The target is the chaperone modulatory protein CbpM from unclassified Bosea, possibly one domain of it.

Target sequence: MMTFDVLIATMPEFQRSEVEDWIASDWVRPSKRSENWMFDDIDVARMRLIRDLRFDLRLDEHALPFVLHLLDQLYDARRGLHRVRKALENDVPEEIRAAMLMALLGSFPDDGQASETSN

Starting binder: SESLRDFAWEAFRSGDPERTIRAGRRIRAVFRERARESGSPRLIRLARAFSEALDFAEREIREAER

Here is the predicted structure of the unmutated complex.
Amino acid sequence: MMTFDVLIATMPEFQRSEVEDWIASDWVRPSKRSENWMFDDIDVARMRLIRDLRFDLRLDEHALPFVLHLLDQLYDARRGLHRVRKALENDVPEEIRAAMLMALLGSFPDDGQASETSN
Amino acid sequence: SESLRDFAWEAFRSGDPERTIRAGRRIRAVFRERARESGSPRLIRLARAFSEALDFAEREIREAER
């Protein structure tokens, strides 16, 4: 997890004012500690996604919340299924497997596909 | 381009699922064309991911109507 100053110093593709706008628009939701924004790997991956959409695919910024919302819904559904498959691949007693499935169906925010396909 | 932005904005604000799907279909067409023009496998996969998200949303809407 890194501070805003470290992020800007180490990742020059991100401009400070631009990232401030994304936070204000609720497109990126970094943690806040005291008065400093703190960015983790998920936050950085989301910022890179926003750049792909805005600058490489040239998506209009007013449509960005809509696209991010749909992609978030898809990734949340995929993450839930992946957790269920992992639980079912393990050789565990049926009652334990059932409890794990119930827990996973209430899962939380996207931890991302670790291997975002390069192709 | 301005009409697509206006349509997406209205669908987003209204929460109207039919307008949302129509906006998504127009964005899908634009993404597919721009990804193809770029020749970038990464952008082509992003355009495909969006198409899958749109298909997923459309299926969810149809099941809710039943």
């Amino acid at each position: 997890m890194m501070t805003f100053d470290v992020l800007i110093a180490t990742m020059p593709e991100f401009q400070r004012s631009e990232v401030e706008d994304w936070i204000a628009s609720d497109w990126v939701r970094p943690s806040k500690r005291s008065e400093n924004w703190m960015f983790d790997d998920i936050d950085v991956a989301r910022m890179r996604l926003i750049r792909d959409l805005r600058f490489d695919l040239r998506l209009d910024e007013h449509a960005l919340p809509f696209v991010l919302h749909l992609l978030d819904q898809l990734y949340d559904a995929r993450r839930g299924l992946h957790r269920v498959r992992k639980a079912l691949e393990n050789d565990v007693p049926e009652e334990i497997r059932a409890a794990m499935l119930m827990a996973l169906l209430g899962s939380f925010p996207d931890d991302g596909q670790a291997s975002e396909t390069s192709n | 381009s301005e009409s697509l932005r206006d349509f997406a904005w209205e669908a987003f604000r209204s929460g109207d699922p039919e307008r949302t799907i129509r906006a998504g279909r127009r964005i899908r067409a634009v993404f597919r064309e721009r990804a193809r023009e770029s020749g970038s496998p990464r952008l082509i996969r992003l355009a495909r991911a969006f198409s899958e998200a749109l298909d997923f949303a459309e299926r969810e809407i149809r099941e809710a109507e039943r």

Every structure and every binding outcome below comes from computation, not from a laboratory measurement.

## Round 1: positions 5, 54 and 57

What happens when the binder changes from R to V at position 5, L to V at position 54 and A to F at position 57? In the parent, meaning the best design so far, R5 on helix 1 packs against the target's D60 and H62. On helix 3, L54 and A57 only graze the target's L70.

The result is a predicted gain, and all three substitutions carry forward. V5 keeps D60 but loses H62, V54 still just grazes L70, and F57 now packs on the target's L70 and Q73. Binder residues A8, A11 and A23 also come to rest on F66. The broad, greasy ring of F57 probably helps, though the round doesn't separate the three changes.

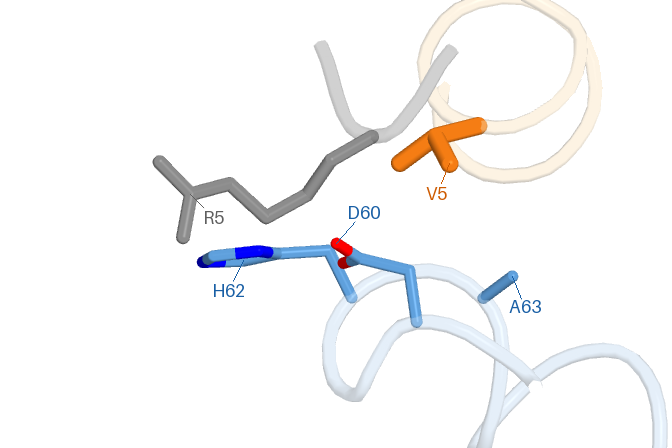
R to V at position 5, with the old side chain in gray, the new one in orange and the target's D60, H62 and A63 in blue. The close-ups each come from a single predicted structure, whose polar contacts are dashed; only those that persist from model to model count as bonds in the text.

## Round 2: positions 24 and 50

Can helix 2 take Y in place of G at position 24 while helix 3 takes L in place of F at position 50? G24 lightly brushes the target's F66 and L70, whereas F50 packs firmly on V67, L70 and L71.

A large predicted loss follows, and the parent stays. The model no longer places the binder with confidence, so there are no new contacts to read. One plausible reason is that L fills less of the greasy space that the F ring occupied, but the bulky Y24 could be equally to blame.

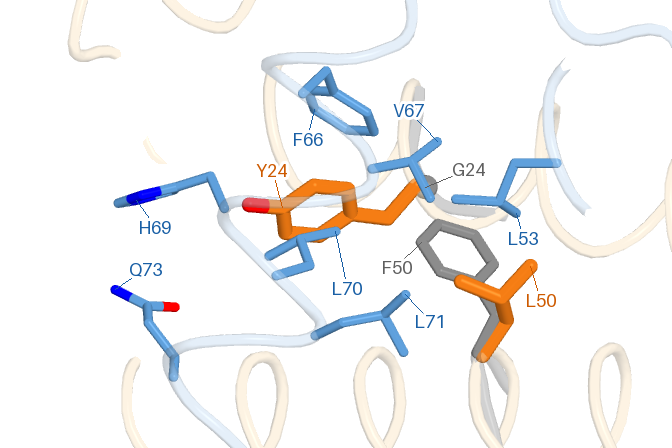
F to L at position 50 and G to Y at position 24, laid onto the earlier pose near the target's V67, L70 and L71.

## Round 3: positions 50, 54 and 57

How does helix 3 fare with E for F at position 50, A for V at position 54 and M for F at position 57? F50 sits on the target's V67, L70 and L71, V54 skims L70, and F57 covers L70 and Q73.

This is another steep predicted loss, and the parent is kept. Again the binding pose can't be trusted, so the new side chains have no reliable contacts. A negative charge at position 50 would face a greasy patch with nothing to pair with there, which likely hurts. The other two changes may add to the damage.

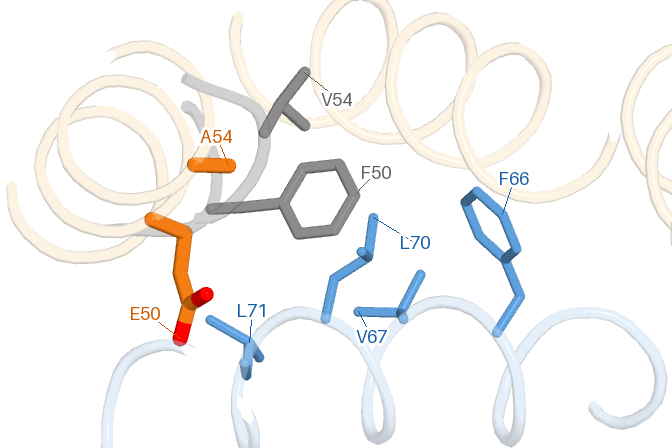
F to E at position 50 and V to A at position 54, laid onto the earlier pose near the target's F66, V67, L70 and L71.

## Round 4: positions 12 and 49

What if F becomes L at position 12 and A becomes L at position 49? On helix 1, F12 packs against the target's P65, F66 and H69. On helix 3, A49 makes only slight contact with L71 and L74.

The model predicts a gain, and both substitutions join the parent. L12 holds the same three target residues as F12 did, while L49 now packs properly on L71. The larger greasy side chain at position 49 is the likelier source of the improvement, but the two changes were made together.

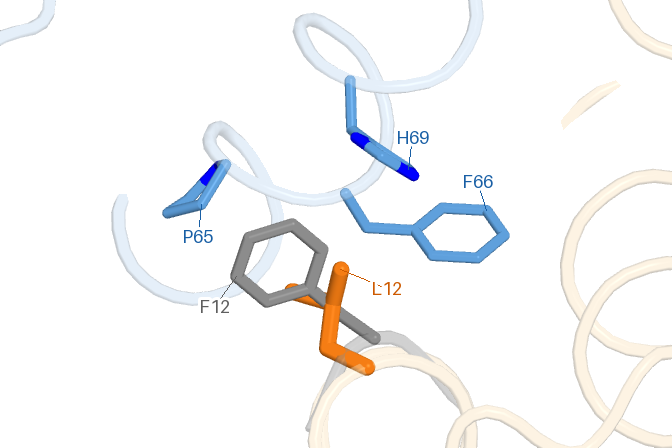
F to L at position 12, with the target's P65, F66 and H69.

## Round 5: positions 7 and 46

Does it matter if F becomes G at position 7 and L becomes I at position 46? F7 on helix 1 has no steady contact with the target. L46 on helix 3 packs on the target's L49, D52, L53 and L57.

Prediction finds essentially no change, so the parent stays. I46 keeps L49, D52 and L57 but gives up L53. The pose also shifts: W9 reaches P65, while A11 loses F66 and L12 loses P65. L and I are similar in size and greasiness, which may be why so little changes overall.

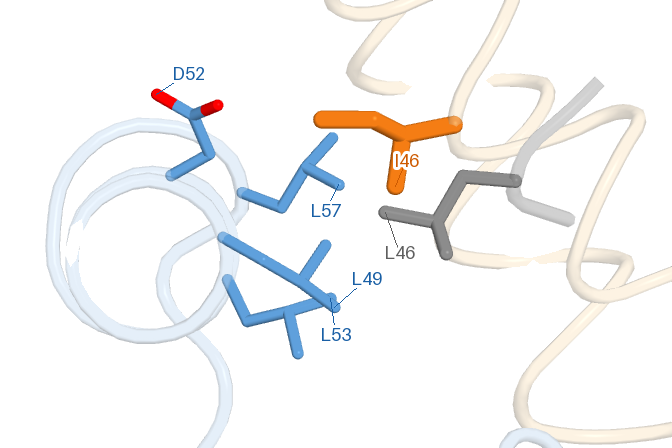
L to I at position 46, with the target's L49, D52, L53 and L57.

## Round 6: positions 46 and 49

Will Y do in place of L at both position 46 and position 49? L46 packs on the target's L49, D52, L53 and L57, and the binder's own L49 packs on the target's L71.

The predicted loss is large, and neither Y is kept. No dependable pose emerges, so where the two rings would go is unknown. Y is bulkier than L and carries a polar hydroxyl, and two of them may be too much for these closely packed sites.

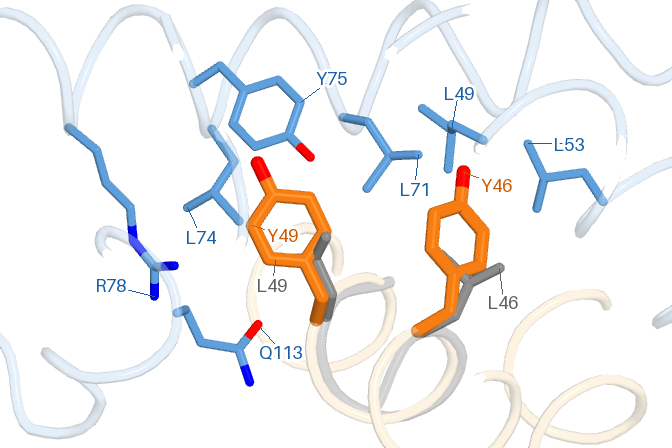
L to Y at positions 49 and 46, laid onto the earlier pose near the target's L49, L53, L71 and L74.

## Round 7: positions 43 and 56

Could M stand in for L at position 43 and for F at position 56? Both are on helix 3. L43 packs on the target's D52, D56 and L57, and F56 on Q73, L74 and A77.

A heavy predicted loss results, and the parent is unchanged. Yet M43 and M56 touch the same target residues as before. The one listed contact to vanish is A11 on F66, which seems too small to account for the drop. M is more flexible than either L or F and may pack less firmly, but the contacts alone don't explain this result.

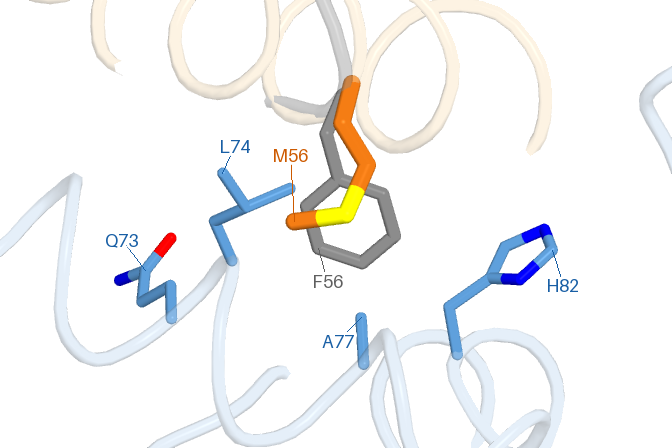
F to M at position 56, with the old binder laid onto the new pose near the target's Q73, L74, A77 and H82.

## Round 8: positions 42 and 46

What follows from R to E at position 42 and L to K at position 46? R42 forms a salt bridge with the target's D52, and L46 packs on L49, D52, L53 and L57.

The model forecasts a severe loss, and the parent survives intact. There is no pose firm enough to interpret. The simplest inference is repulsion: E42 would put a negative charge where R42 had been pairing with a negative one. K46 also replaces a greasy side chain, so the blame can't be divided.

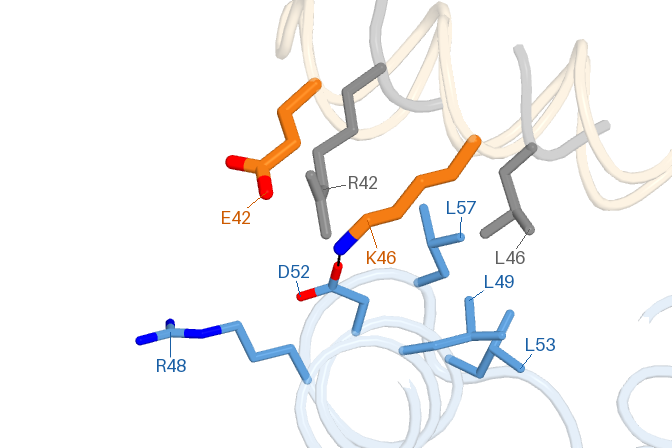
L to K at position 46 and R to E at position 42, with the target's L49, D52, L53 and L57.

## Round 9: positions 46 and 48

Is K at position 46 any better when its partner is R to Q at position 48? L46 has the same four target neighbors as before, L49, D52, L53 and L57, while R48 touches nothing on the target steadily.

It is not: the predicted loss is again large, and the parent remains. This time the contacts are legible. K46 gains a salt bridge with D52 and still packs on L49, but leaves L53 and L57. One charge pair probably doesn't repay the lost greasy packing. Q48 makes no target contact either, so K46 is the stronger suspect, though not a proven one.

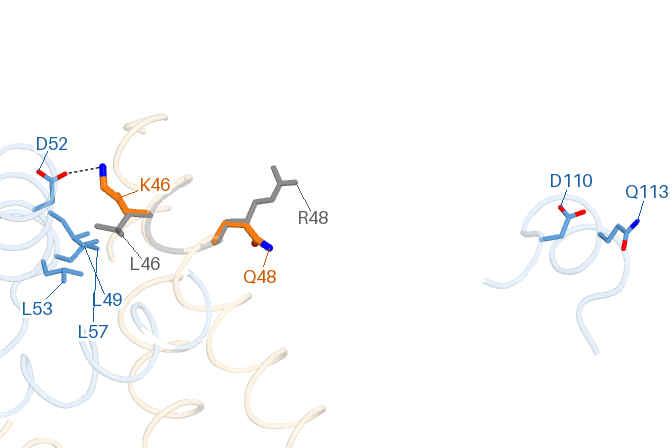
L to K at position 46 and R to Q at position 48, with the target's L49, D52, L53 and L57.

## Round 10: positions 8 and 35

Is there room for Y instead of A at position 8, and K instead of A at position 35? A8 on helix 1 nestles against the target's A63 and F66. A35 on helix 2 makes only a faint contact with L57.

Computation points to a large loss, and both alanines stay. The model can't settle on a pose. A small A lying directly against the target suggests a close fit, which a big Y would probably disrupt. K35 may contribute as well.

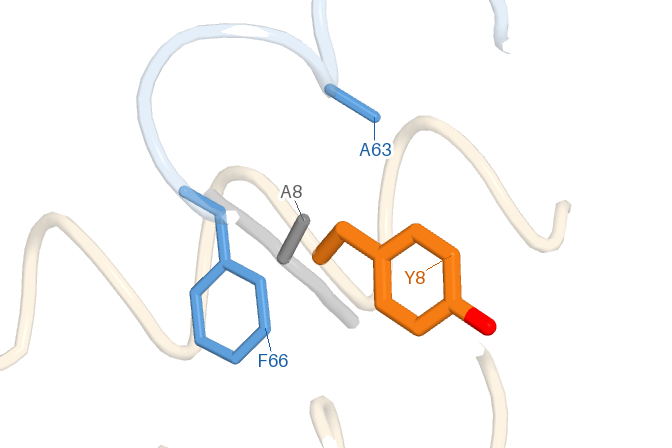
A to Y at position 8, laid onto the earlier pose near the target's A63 and F66.

## Round 11: positions 34 and 52

What do Y for R at position 34 and D for E at position 52 do? On helix 2, R34 packs on the target's L57 and R58 and its side chain hydrogen-bonds to their backbone, despite the like charge of R58 nearby. On helix 3, E52 forms a salt bridge with R78.

A marked predicted loss is the answer, and the parent holds. The new pose is too uncertain to yield contacts. D carries the same charge as E but is shorter, so it may not reach R78 as well. Losing R34's hydrogen bonds could matter just as much.

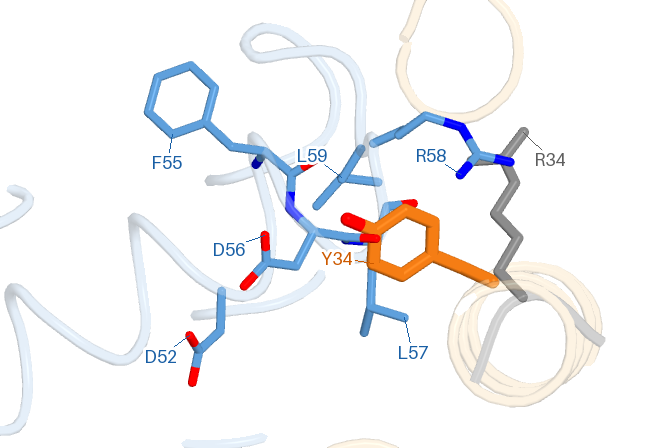
R to Y at position 34, laid onto the earlier pose near the target's D56, L57, R58 and L59.

## Round 12: positions 23 and 52

And if A becomes K at position 23 while E becomes R at position 52? A23 on helix 2 packs on the target's F66, and E52 is still paired with R78.

Another large loss is predicted, and neither substitution is adopted. The interface can't be modelled confidently. R52 would set a positive charge near the target's positive R78, turning attraction into likely repulsion. K23, a long charged side chain beside greasy F66, may also do harm.

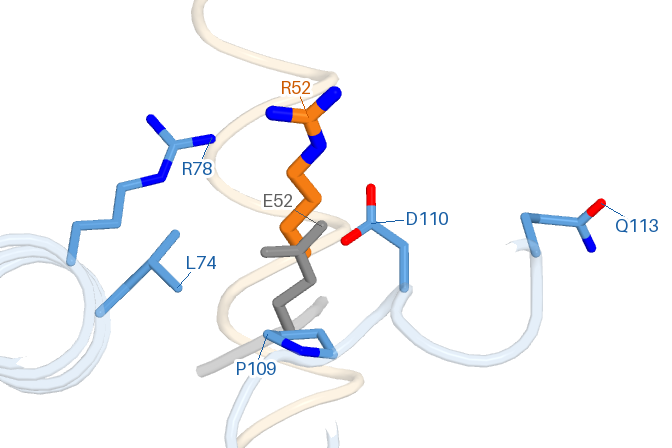
E to R at position 52, with the target's L74, R78, P109 and D110.

## Round 13: positions 35 and 49

How does Y at position 49 behave when it comes with A to S at position 35? A35 barely meets the target's L57, and the binder's L49 packs on L71.

The predicted loss is large once more, and the parent stands. S35 keeps the same faint contact. Y49 actually touches more of the target, packing on L71, L74 and R78, while L46 loses its contact with D52. The extra bulk may strain the neighboring packing, but the contact list doesn't really explain so big a drop.

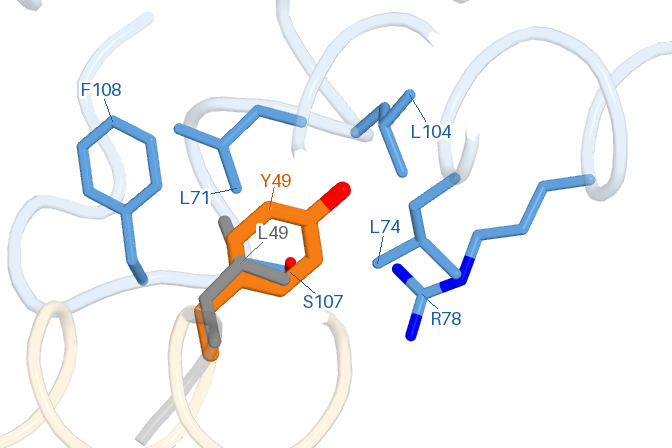
L to Y at position 49, with the old binder laid onto the new pose near the target's L71, L74, R78 and F108.

## Round 14: positions 46 and 60

What if L to I at position 46 returns, now alongside E to R at position 60? L46 packs on the target's L49, D52, L53 and L57. E60, farther along helix 3, has no steady target contact.

Here the prediction is a gain, and both substitutions enter the parent. I46 again keeps L49, D52 and L57 without L53, and L43 drops D52. R60 forms a new hydrogen bond with the target's Q73. Because I46 made no real difference in its earlier pairing, that new polar contact is a reasonable, though unproven, explanation.

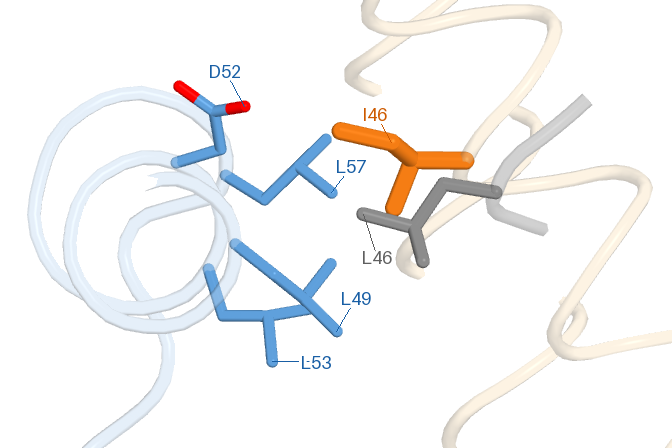
L to I at position 46, with the target's L49, D52, L53 and L57.

## Round 15: positions 11, 49 and 60

Do V for A at position 11, M for L at position 49 and L for R at position 60 improve on this? A11 packs on the target's F66, L49 on L71, and R60 hydrogen-bonds to Q73.

They bring a large predicted loss, and the parent is retained. V11 still packs on F66, but M49 only skims L71, L74 and Y75, and L60 has no steady contact. Elsewhere, A8 loses F66 and L12 loses H69. L60 can't replace the hydrogen bond of R60, which may be part of the cost.

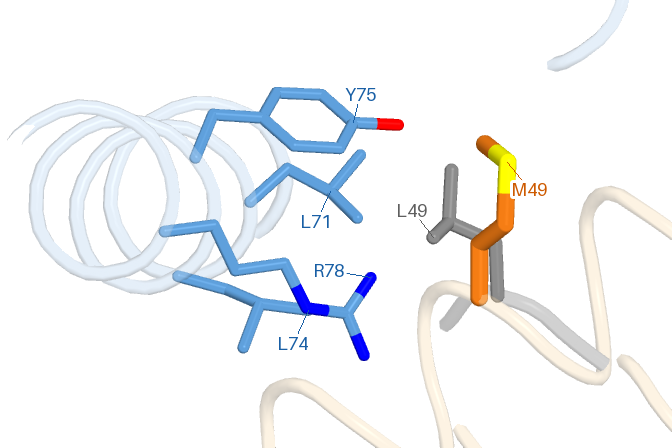
L to M at position 49, with the target's L71, L74, Y75 and R78.

## Round 16: positions 52, 56 and 60

Can helix 3 manage with A for E at position 52, L for F at position 56 and A for R at position 60? E52 is bonded by charge to the target's R78, F56 packs on Q73, L74, A77 and F108, and R60 hydrogen-bonds to Q73.

Not according to the model, which shows a large loss, so the parent persists. A52 packs on L74, L56 keeps only L74 and F108, and A60 touches nothing steadily. V5 does pick up H62. The uncharged A52 leaves R78 without its partner, a likely contributor among three changes.

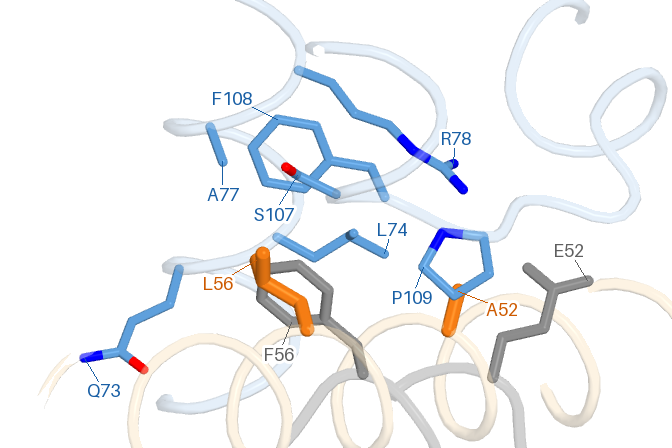
F to L at position 56 and E to A at position 52, with the target's Q73, L74, R78 and F108.

## Round 17: positions 42 and 63

What becomes of the binder with V for R at position 42 and P for E at position 63? R42 now forms salt bridges with both D52 and D56 of the target, and E63 has no steady contact.

The outcome is a large predicted loss, with the parent unaltered. No trustworthy pose is found. V42 has no charge to offer the two acidic residues, a probable cost, but P tends to disrupt helices and could have hurt from position 63.

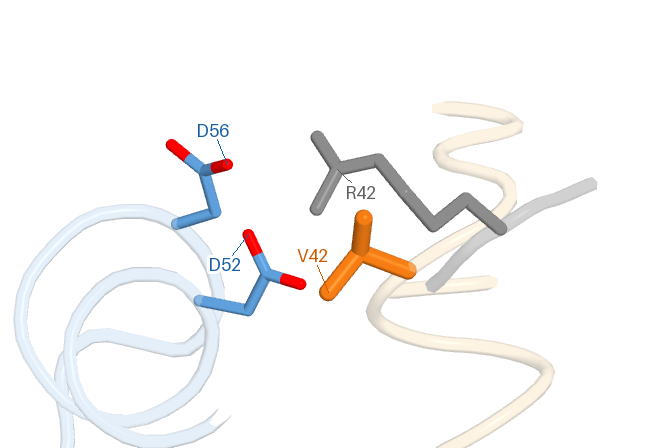
R to V at position 42, laid onto the earlier pose near the target's D52 and D56.

## Round 18: positions 43 and 49

Would R for L at position 43 and G for L at position 49 be accepted? L43 packs on the target's D56 and L57, and the binder's L49 packs on L71.

The prediction is a large loss, and the parent is not replaced. The pose is once more unreliable. G has no side chain with which to cover L71, so a greasy contact probably disappears, while the effect of R43 can't be told apart.

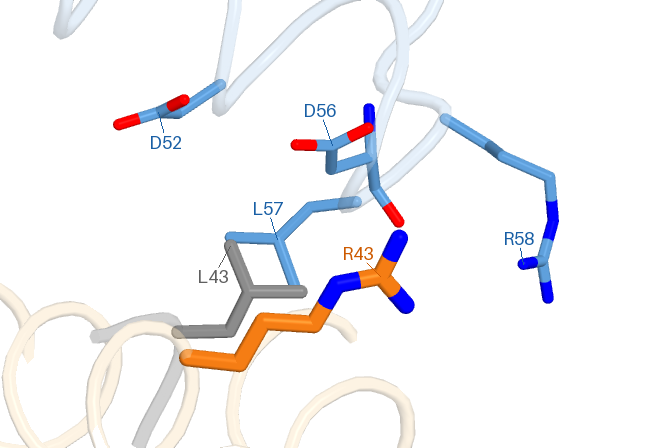
L to R at position 43, laid onto the earlier pose near the target's D52, D56, L57 and R58.

## Where the design ends up

Which design is best overall? It is the one formed in round 14, with a large predicted gain over the starting binder and a confidently modelled interface.

Best design: SESLVDFAWEALRSGDPERTIRAGRRIRAVFRERARESGSPRLIRIARLFSEAVDFFERRIREAER

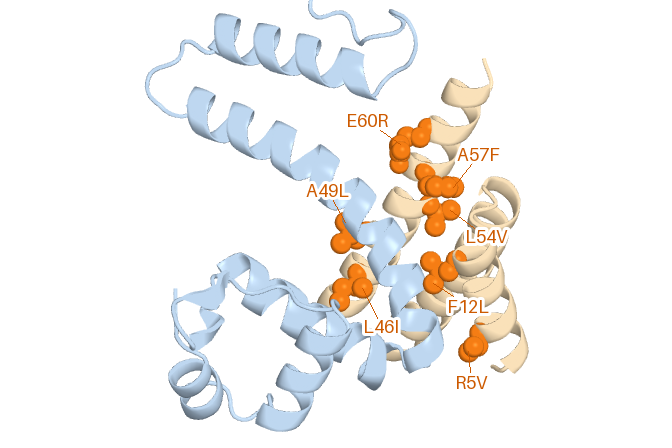
The whole final complex, with the target in pale blue, the binder in pale orange and the side chains that differ from the start as orange spheres.

## What this target wants

What do the predictions favor in a binder for this site? Mostly a greasy face on helix 3. Position 46 suits L or I against the target's L49 and L57, while K and Y there accompany large losses. Position 49 favors L over L71; Y, M and G all appear in losing rounds. F at positions 50 and 56 covers the stretch from V67 to A77, and no replacement tried at either does well. L at position 43 and F at position 57 fit the same pattern.

Around the target's F66, small or modest greasy residues are favored: A at positions 8, 11 and 23, and L at position 12.

Charge appears to help where it has a partner. The predictions favor R at position 42 facing D52 and D56, E at position 52 facing R78, and R at position 34 bonding to the backbone of L57 and R58. R at position 60, near Q73, looks useful too.

What is best avoided? Reversed charges at positions 42 and 52, charge set into the greasy face, and extra bulk where a small residue already lies against the target. Most of these substitutions were tried in combination, so the lesson for any single position remains tentative.